Researcher: How does an antibody cover exposed leucines and a tyrosine while accommodating the aspartates, histidines and arginine beside them? That is the problem at this site on mammalian 5-hydroxyisourate hydrolase.

The target sequence is: MESKSSPLTTHVLDTASGLPAQGLCLRLSRLEDLTQQWTELRKSYTDPDGRCPGLLTAGQMKPGIYKLSFDTEAYWMKRGQESFYPYVEVVFTIAKETQKFHVPLLLSPWSYTTYRGS

The starting antibody Fv is: VH: EVQLVQSGAEVKKPGESLKISCKGSGYDFAIHFLGWVRQMPGKGLEWMGDIFPLVSFTTYSEKFKVQVTISADKSISTAYLQWSSLKASDTAMYYCARTLFDDGDGMTTIYGYWGQGTLVTVSS VL: DIVMTQTPLSLSVTPGQPASISCRSSQSLSEESAKRYLHWYLQKPGQSPQLLIYKLSNRASGVPDRFSGSGSGTDFTLKISRVEAEDVGVYYCSQTLHLRTTFGQGTKVEIK

Modelled complex:
Amino acid sequence: MESKSSPLTTHVLDTASGLPAQGLCLRLSRLEDLTQQWTELRKSYTDPDGRCPGLLTAGQMKPGIYKLSFDTEAYWMKRGQESFYPYVEVVFTIAKETQKFHVPLLLSPWSYTTYRGS
Amino acid sequence: EVQLVQSGAEVKKPGESLKISCKGSGYDFAIHFLGWVRQMPGKGLEWMGDIFPLVSFTTYSEKFKVQVTISADKSISTAYLQWSSLKASDTAMYYCARTLFDDGDGMTTIYGYWGQGTLVTVSS
Amino acid sequence: DIVMTQTPLSLSVTPGQPASISCRSSQSLSEESAKRYLHWYLQKPGQSPQLLIYKLSNRASGVPDRFSGSGSGTDFTLKISRVEAEDVGVYYCSQTLHLRTTFGQGTKVEIK
């Protein structure tokens, strides 16, 4: 059986615990050119490994501006931890629908870091 | 070409401190996990821990988390494995290893590249 | 931590014959987890370990197609369809679930 690879992936690590961030709600949205409004494409939760399988399928991916919105306050509240950020959003551009993108999040209550994997 | 060059062999006495290094080249050091693996004489491989240097995200094996410190200096593309007080049982070969560059999974700990090893001998 | 148990611990093979190494995990891996977190390494005599198979069944660069990996649940297998002299060494299975790596004990493969 062959593995099916998503064209857009994320991976959330909890830098305070040193573990993957499980159960973090996230939303993927695309910016509509005509209305300049965000259209939500997917709402999901990170799995026990901090990943979100099936975040976007190959047929759904179009060139455009996308946003990953992470509901980080809810994540920290379940852990009894205050956080500086009520949520985290990462906005990025997809120029070619044939490429794969990895947009990870390294998360703590007081900071976050992202980078583009290739 | 990805290369991991480890510091040279060490001969130490119990109770002494030690910091061994692994210098990475040919890739963006900050955004790849680098792990440390112990191999005692005649024994198998034991994972000690990993570091993701960008933010010093560090994961330790339960066995080693109070015995060693894993760190990195991004400015010189170098990771470190450090003991504050060596024991004779720390005599082993220590390998550093970098993850395979596999963008499909992102942050992964599949060791595609290995250093040459650093032999540490601790004896009285 | 997930314990990986290899059998046999030592294997002596006539050149050209097949070899099979089993690896059992202490915890069942889903099909998705195995395809992400189950790997095999080879350490030839006097050398550093090298990646052989990753993500259950993918061969690392430069690894001949006589090597294959498979399995599900708790049972995983590395097969060598025809063992050659250069295949001697110690083979390790490995899992990396939850960013925590464990290795099997190793299987030493020798030529008769």
């Amino acid at each position: 059986m062959e593995s099916k690879s998503s064209p857009l992936t994320t991976h959330v690590l909890d830098t305070a615990s040193g573990l993957p961030a499980q159960g973090l709600c996230l939303r993927l949205s695309r910016l509509e050119d005509l209305t300049q409004q965000w259209t939500e494409l997917r709402k999901s939760y990170t799995d026990p490994d901090g990943r979100c399988p099936g975040l976007l399928t190959a047929g759904q991916m179009k060139p455009g501006i996308y946003k990953l919105s992470f509901d980080t306050e809810a994540y920290w509240m379940k852990r009894g931890q205050e956080s500086f950020y009520p949520y985290v959003e990462v906005v990025f551009t997809i120029a070619k629908e044939t490429q794969k993108f990895h947009v990870p999040l390294l998360l703590s209550p007081w900071s976050y870091t992202t980078y583009r994997g290739s | 070409e990805v290369q991991l060059v480890q510091s040279g062999a060490e001969v130490k006495k119990p109770g002494e401190s030690l910091k061994i290094s692994c210098k990475g080249s040919g890739y963006d050091f900050a955004i790849h996990f680098l792990g440390w693996v112990r191999q005692m004489p005649g024994k198998g491989l034991e994972w000690m821990g990993d570091i993701f240097p960008l933010v010093s995200f560090t994961t330790y094996s339960e066995k080693f988390k109070v015995q060693v410190t894993i760190s990195a200096d991004k400015s010189i593309s170098t990771a470190y494995l450090q003991w504050s007080s060596l024991k004779a049982s720390d005599t082993a070969m220590y390998y550093c290893a970098r993850t395979l560059f596999d963008d499909g999974d992102g942050m992964t700990t599949i060791y595609g590249y290995w250093g040459q090893g650093t032999l540490v001998t601790v004896s009285s | 931590d997930i314990v990986m148990t290899q059998t046999p611990l030592s294997l002596s093979v006539t050149p050209g014959q097949p070899a099979s190494i089993s690896c059992r995990s202490s915890q069942s891996l889903s099909e998705e987890s195995a395809k992400r977190y189950l790997h095999w390494y080879l350490q030839k005599p006097g050398q550093s370990p090298q990646l052989l198979i990753y993500k259950l069944s993918n061969r690392a660069s430069g690894v001949p197609d006589r090597f294959s990996g498979s399995g599900s649940g708790t049972d995983f297998t590395l097969k060598i369809s025809r063992v050659e002299a250069e295949d001697v060494g110690v083979y390790y299975c490995s899992q990396t679930l939850h960013l925590r790596t464990t290795f099997g004990q190793g299987t030493k493969v020798e030529i008769k």

Modeller: Every structure and binding effect here is computed rather than measured. Binder residues carry HC or LC for heavy or light chain, and unprefixed residues belong to the target. Numbering is sequential along each chain.

Researcher: With HC T59V/LC H98N, would the binder hold the target more firmly?

Modeller: Yes, it is predicted to, and this mutant becomes the parent sequence. In CDR-L3, LC His98 contacts Pro48 and hydrogen-bonds to Asp49, whereas LC Asn98 rests against Leu19. HC position 59, in CDR-H2, only grazes Gly18 either way. The pose shifts: HC Phe33 meets Leu13 and LC Arg36 forms a salt bridge with Asp49, while HC Met107 and LC Tyr37 lose hydrogen bonds to Arg51. This pairing cannot separate the mutations' contributions.

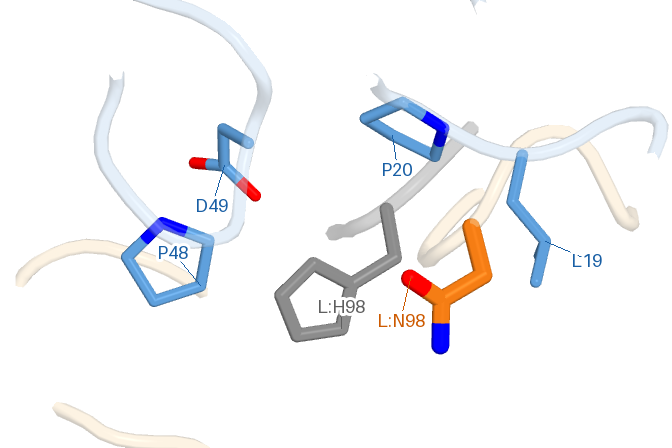
LC H98N near Leu19, Pro48 and Asp49, with the old side chain gray, the new one orange and target residues blue. Throughout, dashed lines are the polar contacts of just the one model drawn; the text counts only contacts that most of the models share.

Researcher: Does HC F52P/F57P undermine what the parent sequence does well?

Modeller: Yes, predicted binding is far worse, so the pair is dropped. In CDR-H2, HC Phe52 covers Leu106 and Tyr115, and HC Phe57 covers Thr15 and Gly18. The mutant cannot be placed reliably. Proline removes both aromatic surfaces and may distort the backbone.

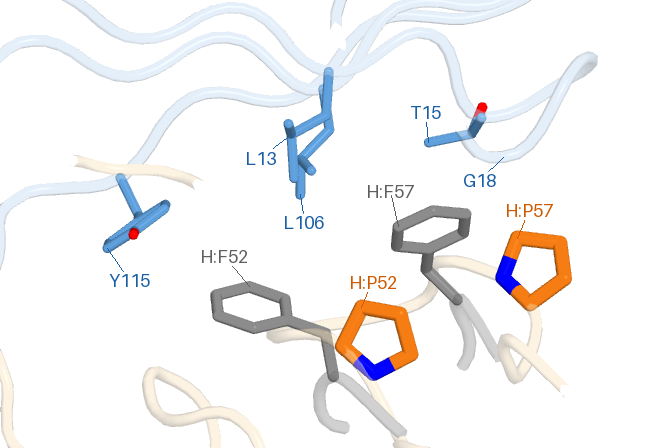
HC F52P/F57P laid onto the parent sequence's pose, near Thr15, Gly18, Leu106 and Tyr115.

Researcher: How does HC L54W/LC L99N fare against the parent sequence?

Modeller: Far worse in the prediction, and neither mutation stays. HC Leu54 in CDR-H2 lies against Thr113 and Tyr115, and LC Leu99 in CDR-L3 against Leu13 and Leu19. No dependable arrangement emerges for the mutant. Tryptophan may crowd one patch, or asparagine may be too polar for the other.

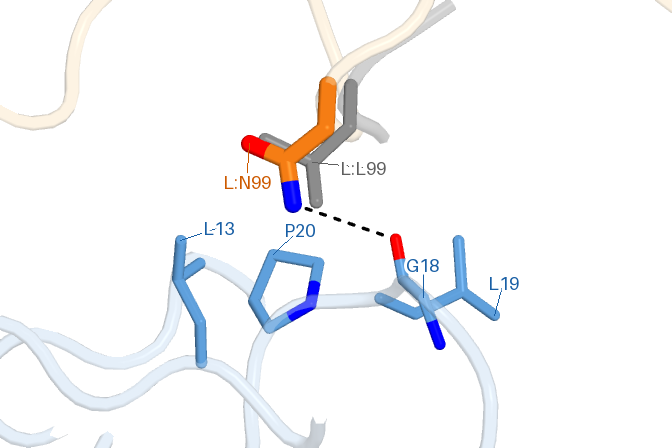
LC L99N beside Leu13, Leu19 and Pro20.

Researcher: Would HC D105T give a firmer hold?

Modeller: No, the expected hold is weaker, so aspartate stays. HC Asp105 in CDR-H3 hydrogen-bonds through its backbone to Arg51, while threonine only skims Arg51 and His102. The negative charge plausibly helps position this loop beside the arginine.

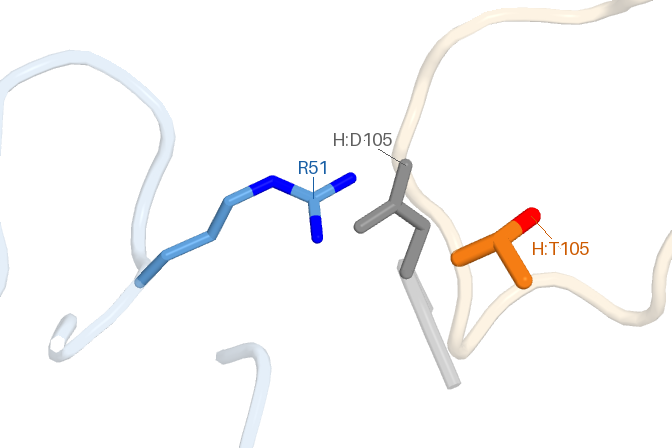
HC D105T beside Arg51.

Researcher: Does HC F57L undermine the parent sequence?

Modeller: Yes, modelled binding is worse, and phenylalanine remains. Leucine keeps the Thr15 contact but no longer covers Gly18. A flat ring probably lies better over the backbone that glycine exposes than a branched side chain does.

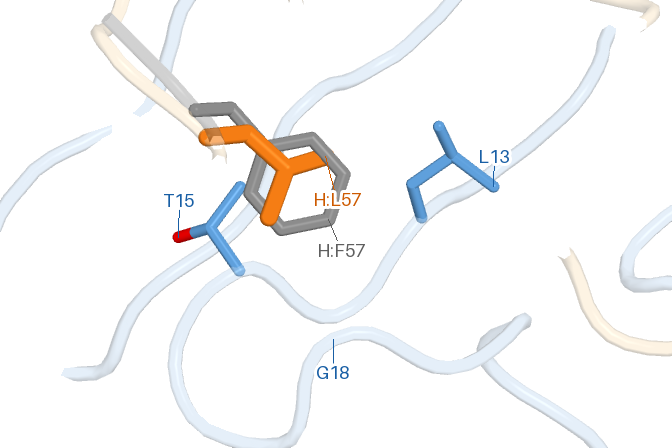
HC F57L near Leu13, Thr15 and Gly18.

Researcher: How does HC G106R compare?

Modeller: It is predicted to fare about equally, so the parent sequence stands. HC Gly106 in CDR-H3 brushes His11, Arg51 and His102, while arginine reaches Tyr115 and Gly117. Neighbouring HC Asp105 gains contacts with His11 and His102 but loses its backbone bond to Arg51. These changes may cancel.

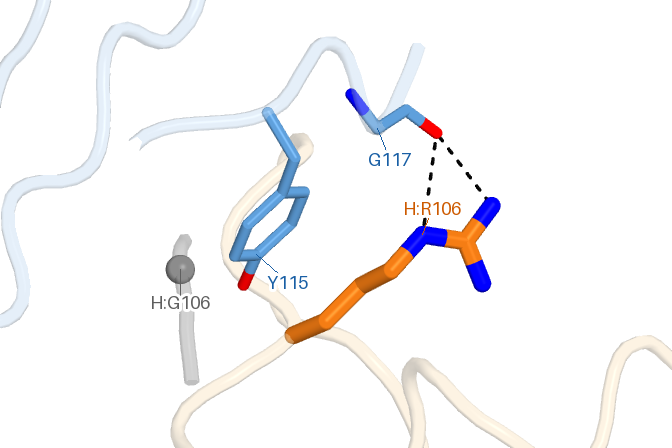
HC G106R near Tyr115 and Gly117, with the old binder laid onto the new pose.

Researcher: With HC F101D/I110Q, would the binder hold on more firmly?

Modeller: Yes, the computed hold is firmer, and both mutations carry forward. Neither original CDR-H3 residue touches the target steadily. Afterwards, HC Asp101 just reaches Ser118, and HC Gln110 still has no steady partner. Polar side chains may suit these positions better, but the contacts do not explain the gain.

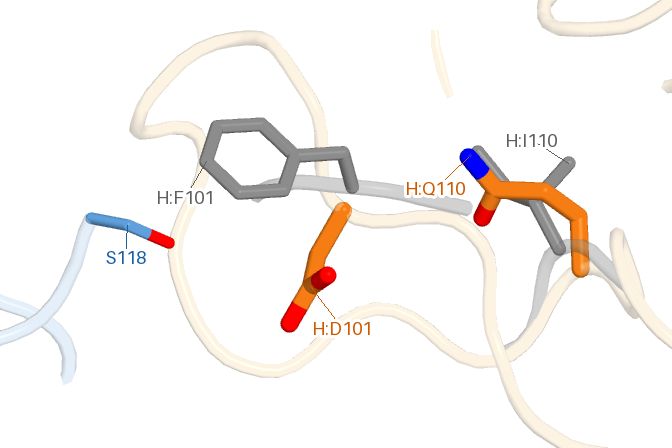
HC F101D/I110Q with Ser118.

Researcher: Does HC G106Y/LC Y37F undermine this new parent sequence?

Modeller: Yes, severely in the prediction, and it is discarded. HC Tyr106 lies against His102 and Gly117, replacing glycine's glancing contacts. In CDR-L1, LC Phe37 still touches Asp49 but lacks the hydroxyl to hydrogen-bond with it. HC Leu54 also loses Thr113, and HC Met107 loses Leu106 and Tyr115. The missing bond, displacement by the new ring, or both could be responsible.

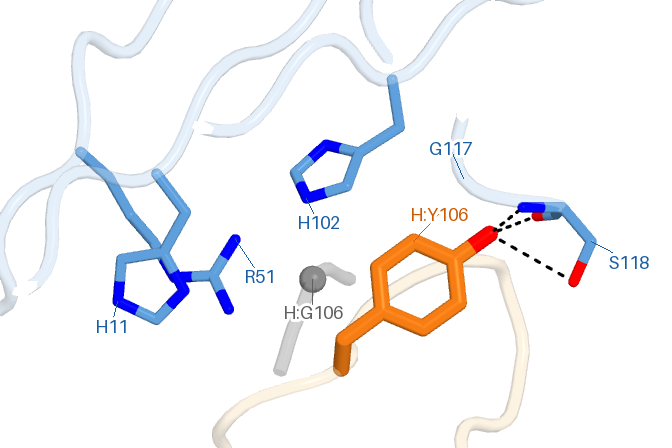
HC G106Y near His11, Arg51, His102 and Gly117.

Researcher: Briefly, how does LC L97K fare?

Modeller: Better, by prediction, and it joins the parent sequence. Neither side chain at this CDR-L3 position touches the target steadily, so the effect appears indirect. HC Asp105 gains packing and a hydrogen bond with His11, although HC Met107 loses Tyr115. LC Arg36 now rests against Asp49 instead of Arg51, plausibly a better charge match.

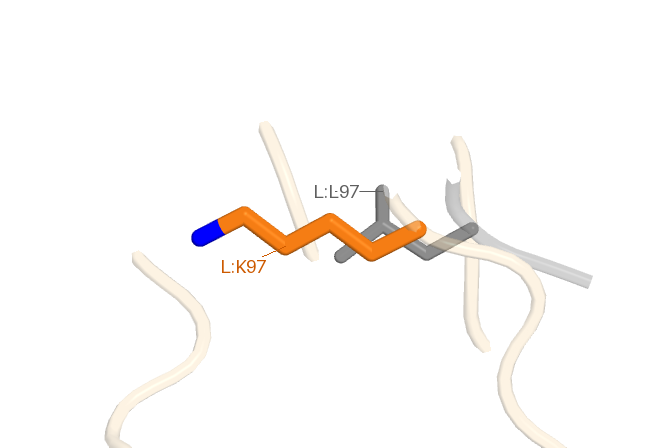
LC L97K, with no target residue close enough to draw.

Researcher: Would HC V55N tighten the hold?

Modeller: No, the predicted hold is far weaker, so valine stays. HC Val55 in CDR-H2 contacts Leu106 and Thr113. Asparagine hydrogen-bonds to Thr113 but gives up Leu106. CDR-H3 gains contacts, including a salt bridge from HC Asp103 to Arg51, while HC Phe57, LC Tyr37 and LC Leu99 each lose some packing. New polar bonds apparently cannot replace the nonpolar fit.

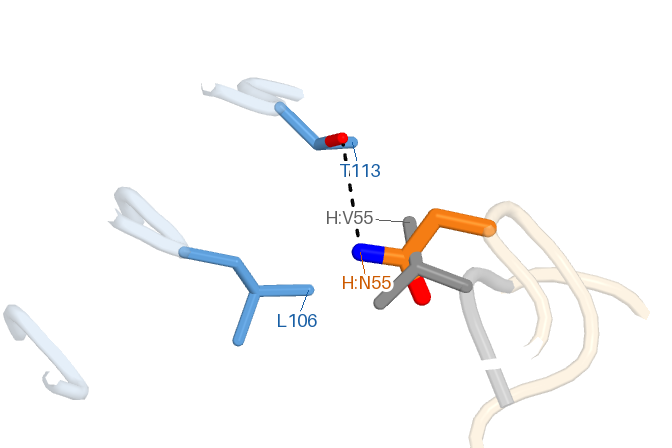
HC V55N beside Leu106 and Thr113.

Researcher: Does HC D103K/LC R36K undermine the existing fit?

Modeller: Yes, computed binding is far worse, and neither is kept. In CDR-H3, HC Asp103 hydrogen-bonds to Ser5, whereas lysine finds no steady partner. In CDR-L1, LC Lys36 keeps arginine's salt bridge to Asp47 but loses its Asp49 contact. HC Asp105 also loses its bonds to His11 and His102. Reversing a charge may unsettle CDR-H3, though either mutation could contribute.

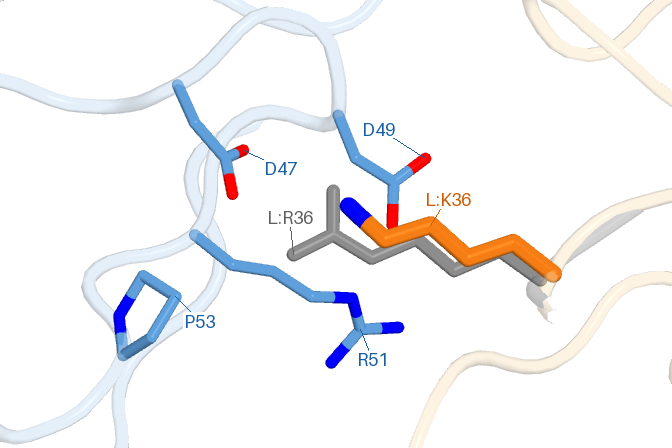
LC R36K near Asp47, Asp49 and Arg51.

Researcher: How does LC L99A compare with the parent sequence?

Modeller: It is expected to fare far worse, so leucine remains. LC Leu99 spans Leu13, Leu19 and Pro20, while alanine merely grazes Gly18. LC Arg100 also loses its hydrogen bond to the Gly18 backbone. A methyl group seems too small for this hydrophobic patch, and new CDR-H3 contacts do not appear to compensate.

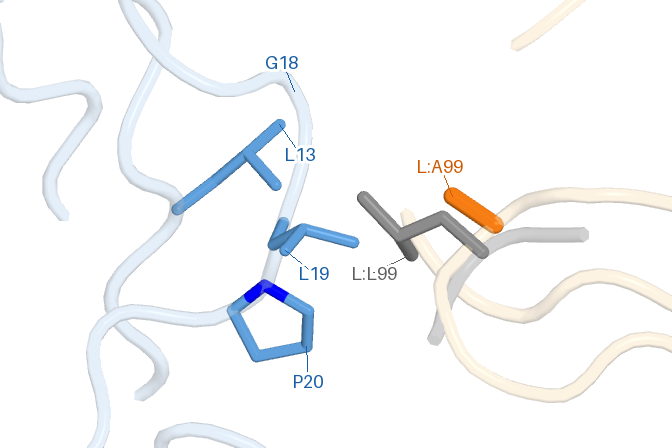
LC L99A near Leu13, Gly18, Leu19 and Pro20.

Researcher: Would the reversion HC V59T hold the target more firmly?

Modeller: No, less firmly in the prediction, so valine is retained. Both residues only skim Gly18. With threonine, HC Asp101 gains a hydrogen bond to Ser118, but LC Arg100 loses its bond to Gly18. This isolates a benefit of valine in the current parent sequence, perhaps because a methyl supports the neighbouring loops better than a hydroxyl.

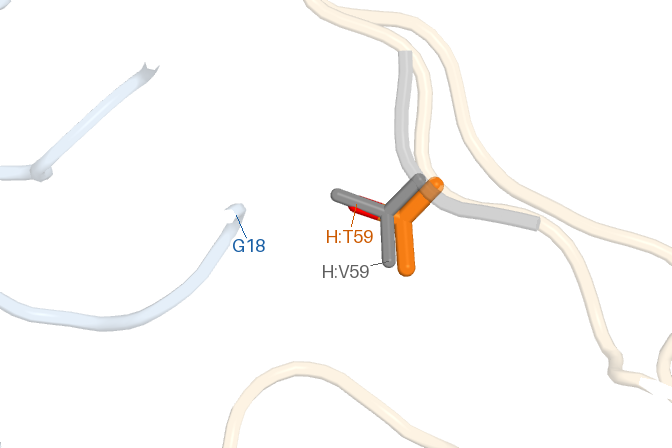
HC V59T beside Gly18.

Researcher: Does HC V59N/M107W undermine what the parent sequence achieves?

Modeller: Yes, modelled binding falls sharply, and the pair is dropped. HC Asn59 grazes Gly18 as valine does. In CDR-H3, tryptophan keeps methionine's contacts with His11, Leu13 and Leu106, adds Pro104 and Tyr115, and hydrogen-bonds to Tyr115 and, through its backbone, His11. However, HC Leu54 loses Tyr115, HC Phe57 loses Leu13, and HC Asp105 loses its His11 bond. The ring may displace its neighbours, but polarity at HC position 59 could also cost.

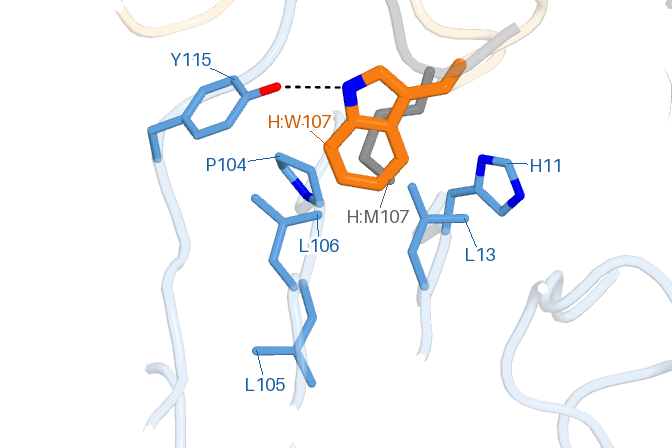
HC M107W among His11, Leu13, Pro104, Leu106 and Tyr115.

Researcher: How does HC M107F/LC N98R fare?

Modeller: Far worse by prediction, leaving the parent sequence unchanged. HC Phe107 likewise adds Pro104, Tyr115 and a backbone bond to His11. LC Arg98 keeps the Leu19 contact and bonds to the Pro48 backbone. Again HC Phe57 loses Leu13 and HC Asp105 loses His11. The repetition suggests that a ring here competes with its neighbours, although neither aromatic mutation appears alone.

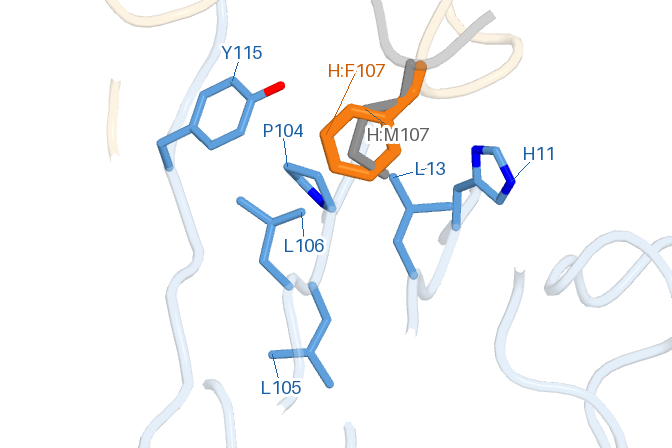
HC M107F among His11, Leu13, Pro104, Leu106 and Tyr115.

Researcher: Which design is best overall?

Modeller: The one carrying HC T59V/F101D/I110Q and LC L97K/H98N. It is predicted to bind far better than the start, with a confidently modelled interface.

Its sequence is: VH: EVQLVQSGAEVKKPGESLKISCKGSGYDFAIHFLGWVRQMPGKGLEWMGDIFPLVSFTVYSEKFKVQVTISADKSISTAYLQWSSLKASDTAMYYCARTLDDDGDGMTTQYGYWGQGTLVTVSS VL: DIVMTQTPLSLSVTPGQPASISCRSSQSLSEESAKRYLHWYLQKPGQSPQLLIYKLSNRASGVPDRFSGSGSGTDFTLKISRVEAEDVGVYYCSQTKNLRTTFGQGTKVEIK

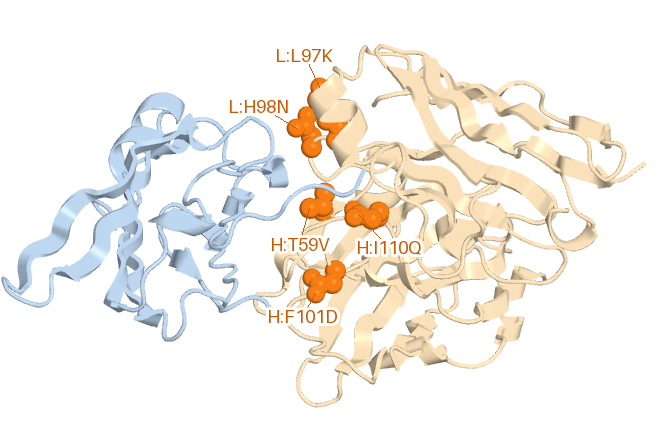
The whole final complex, with the target pale blue, the binder pale orange and side chains that differ from the start as orange spheres.

Researcher: What does this target want from a binder?

Modeller: The predictions favor nonpolar cover over two patches. HC Ile31, HC Phe52, HC Leu54 and HC Val55 cover the surface formed by Leu106, Thr113 and Tyr115. Around Leu13, they favor a ring at HC position 57 and a full-sized leucine at LC position 99. Flexible HC Met107 links the patches, and valine is preferred to threonine at HC position 59.

For the polar residues, they favor an acid at HC position 105, facing His11, His102 and Arg51. The best design also pairs HC Asp103 with Ser5, LC Arg36 with Asp47, LC Tyr37 with Asp49, and LC Arg100 with the Gly18 backbone. LC Lys97, and HC Asp101 together with HC Gln110, help despite little direct contact.

The predictions disfavor shrinking the hydrophobic contact residues or making them polar. Paired mutations also caution against prolines in CDR-H2, charge reversal at HC position 103 and rings at HC position 107. Judge each added contact by what its neighbours lose.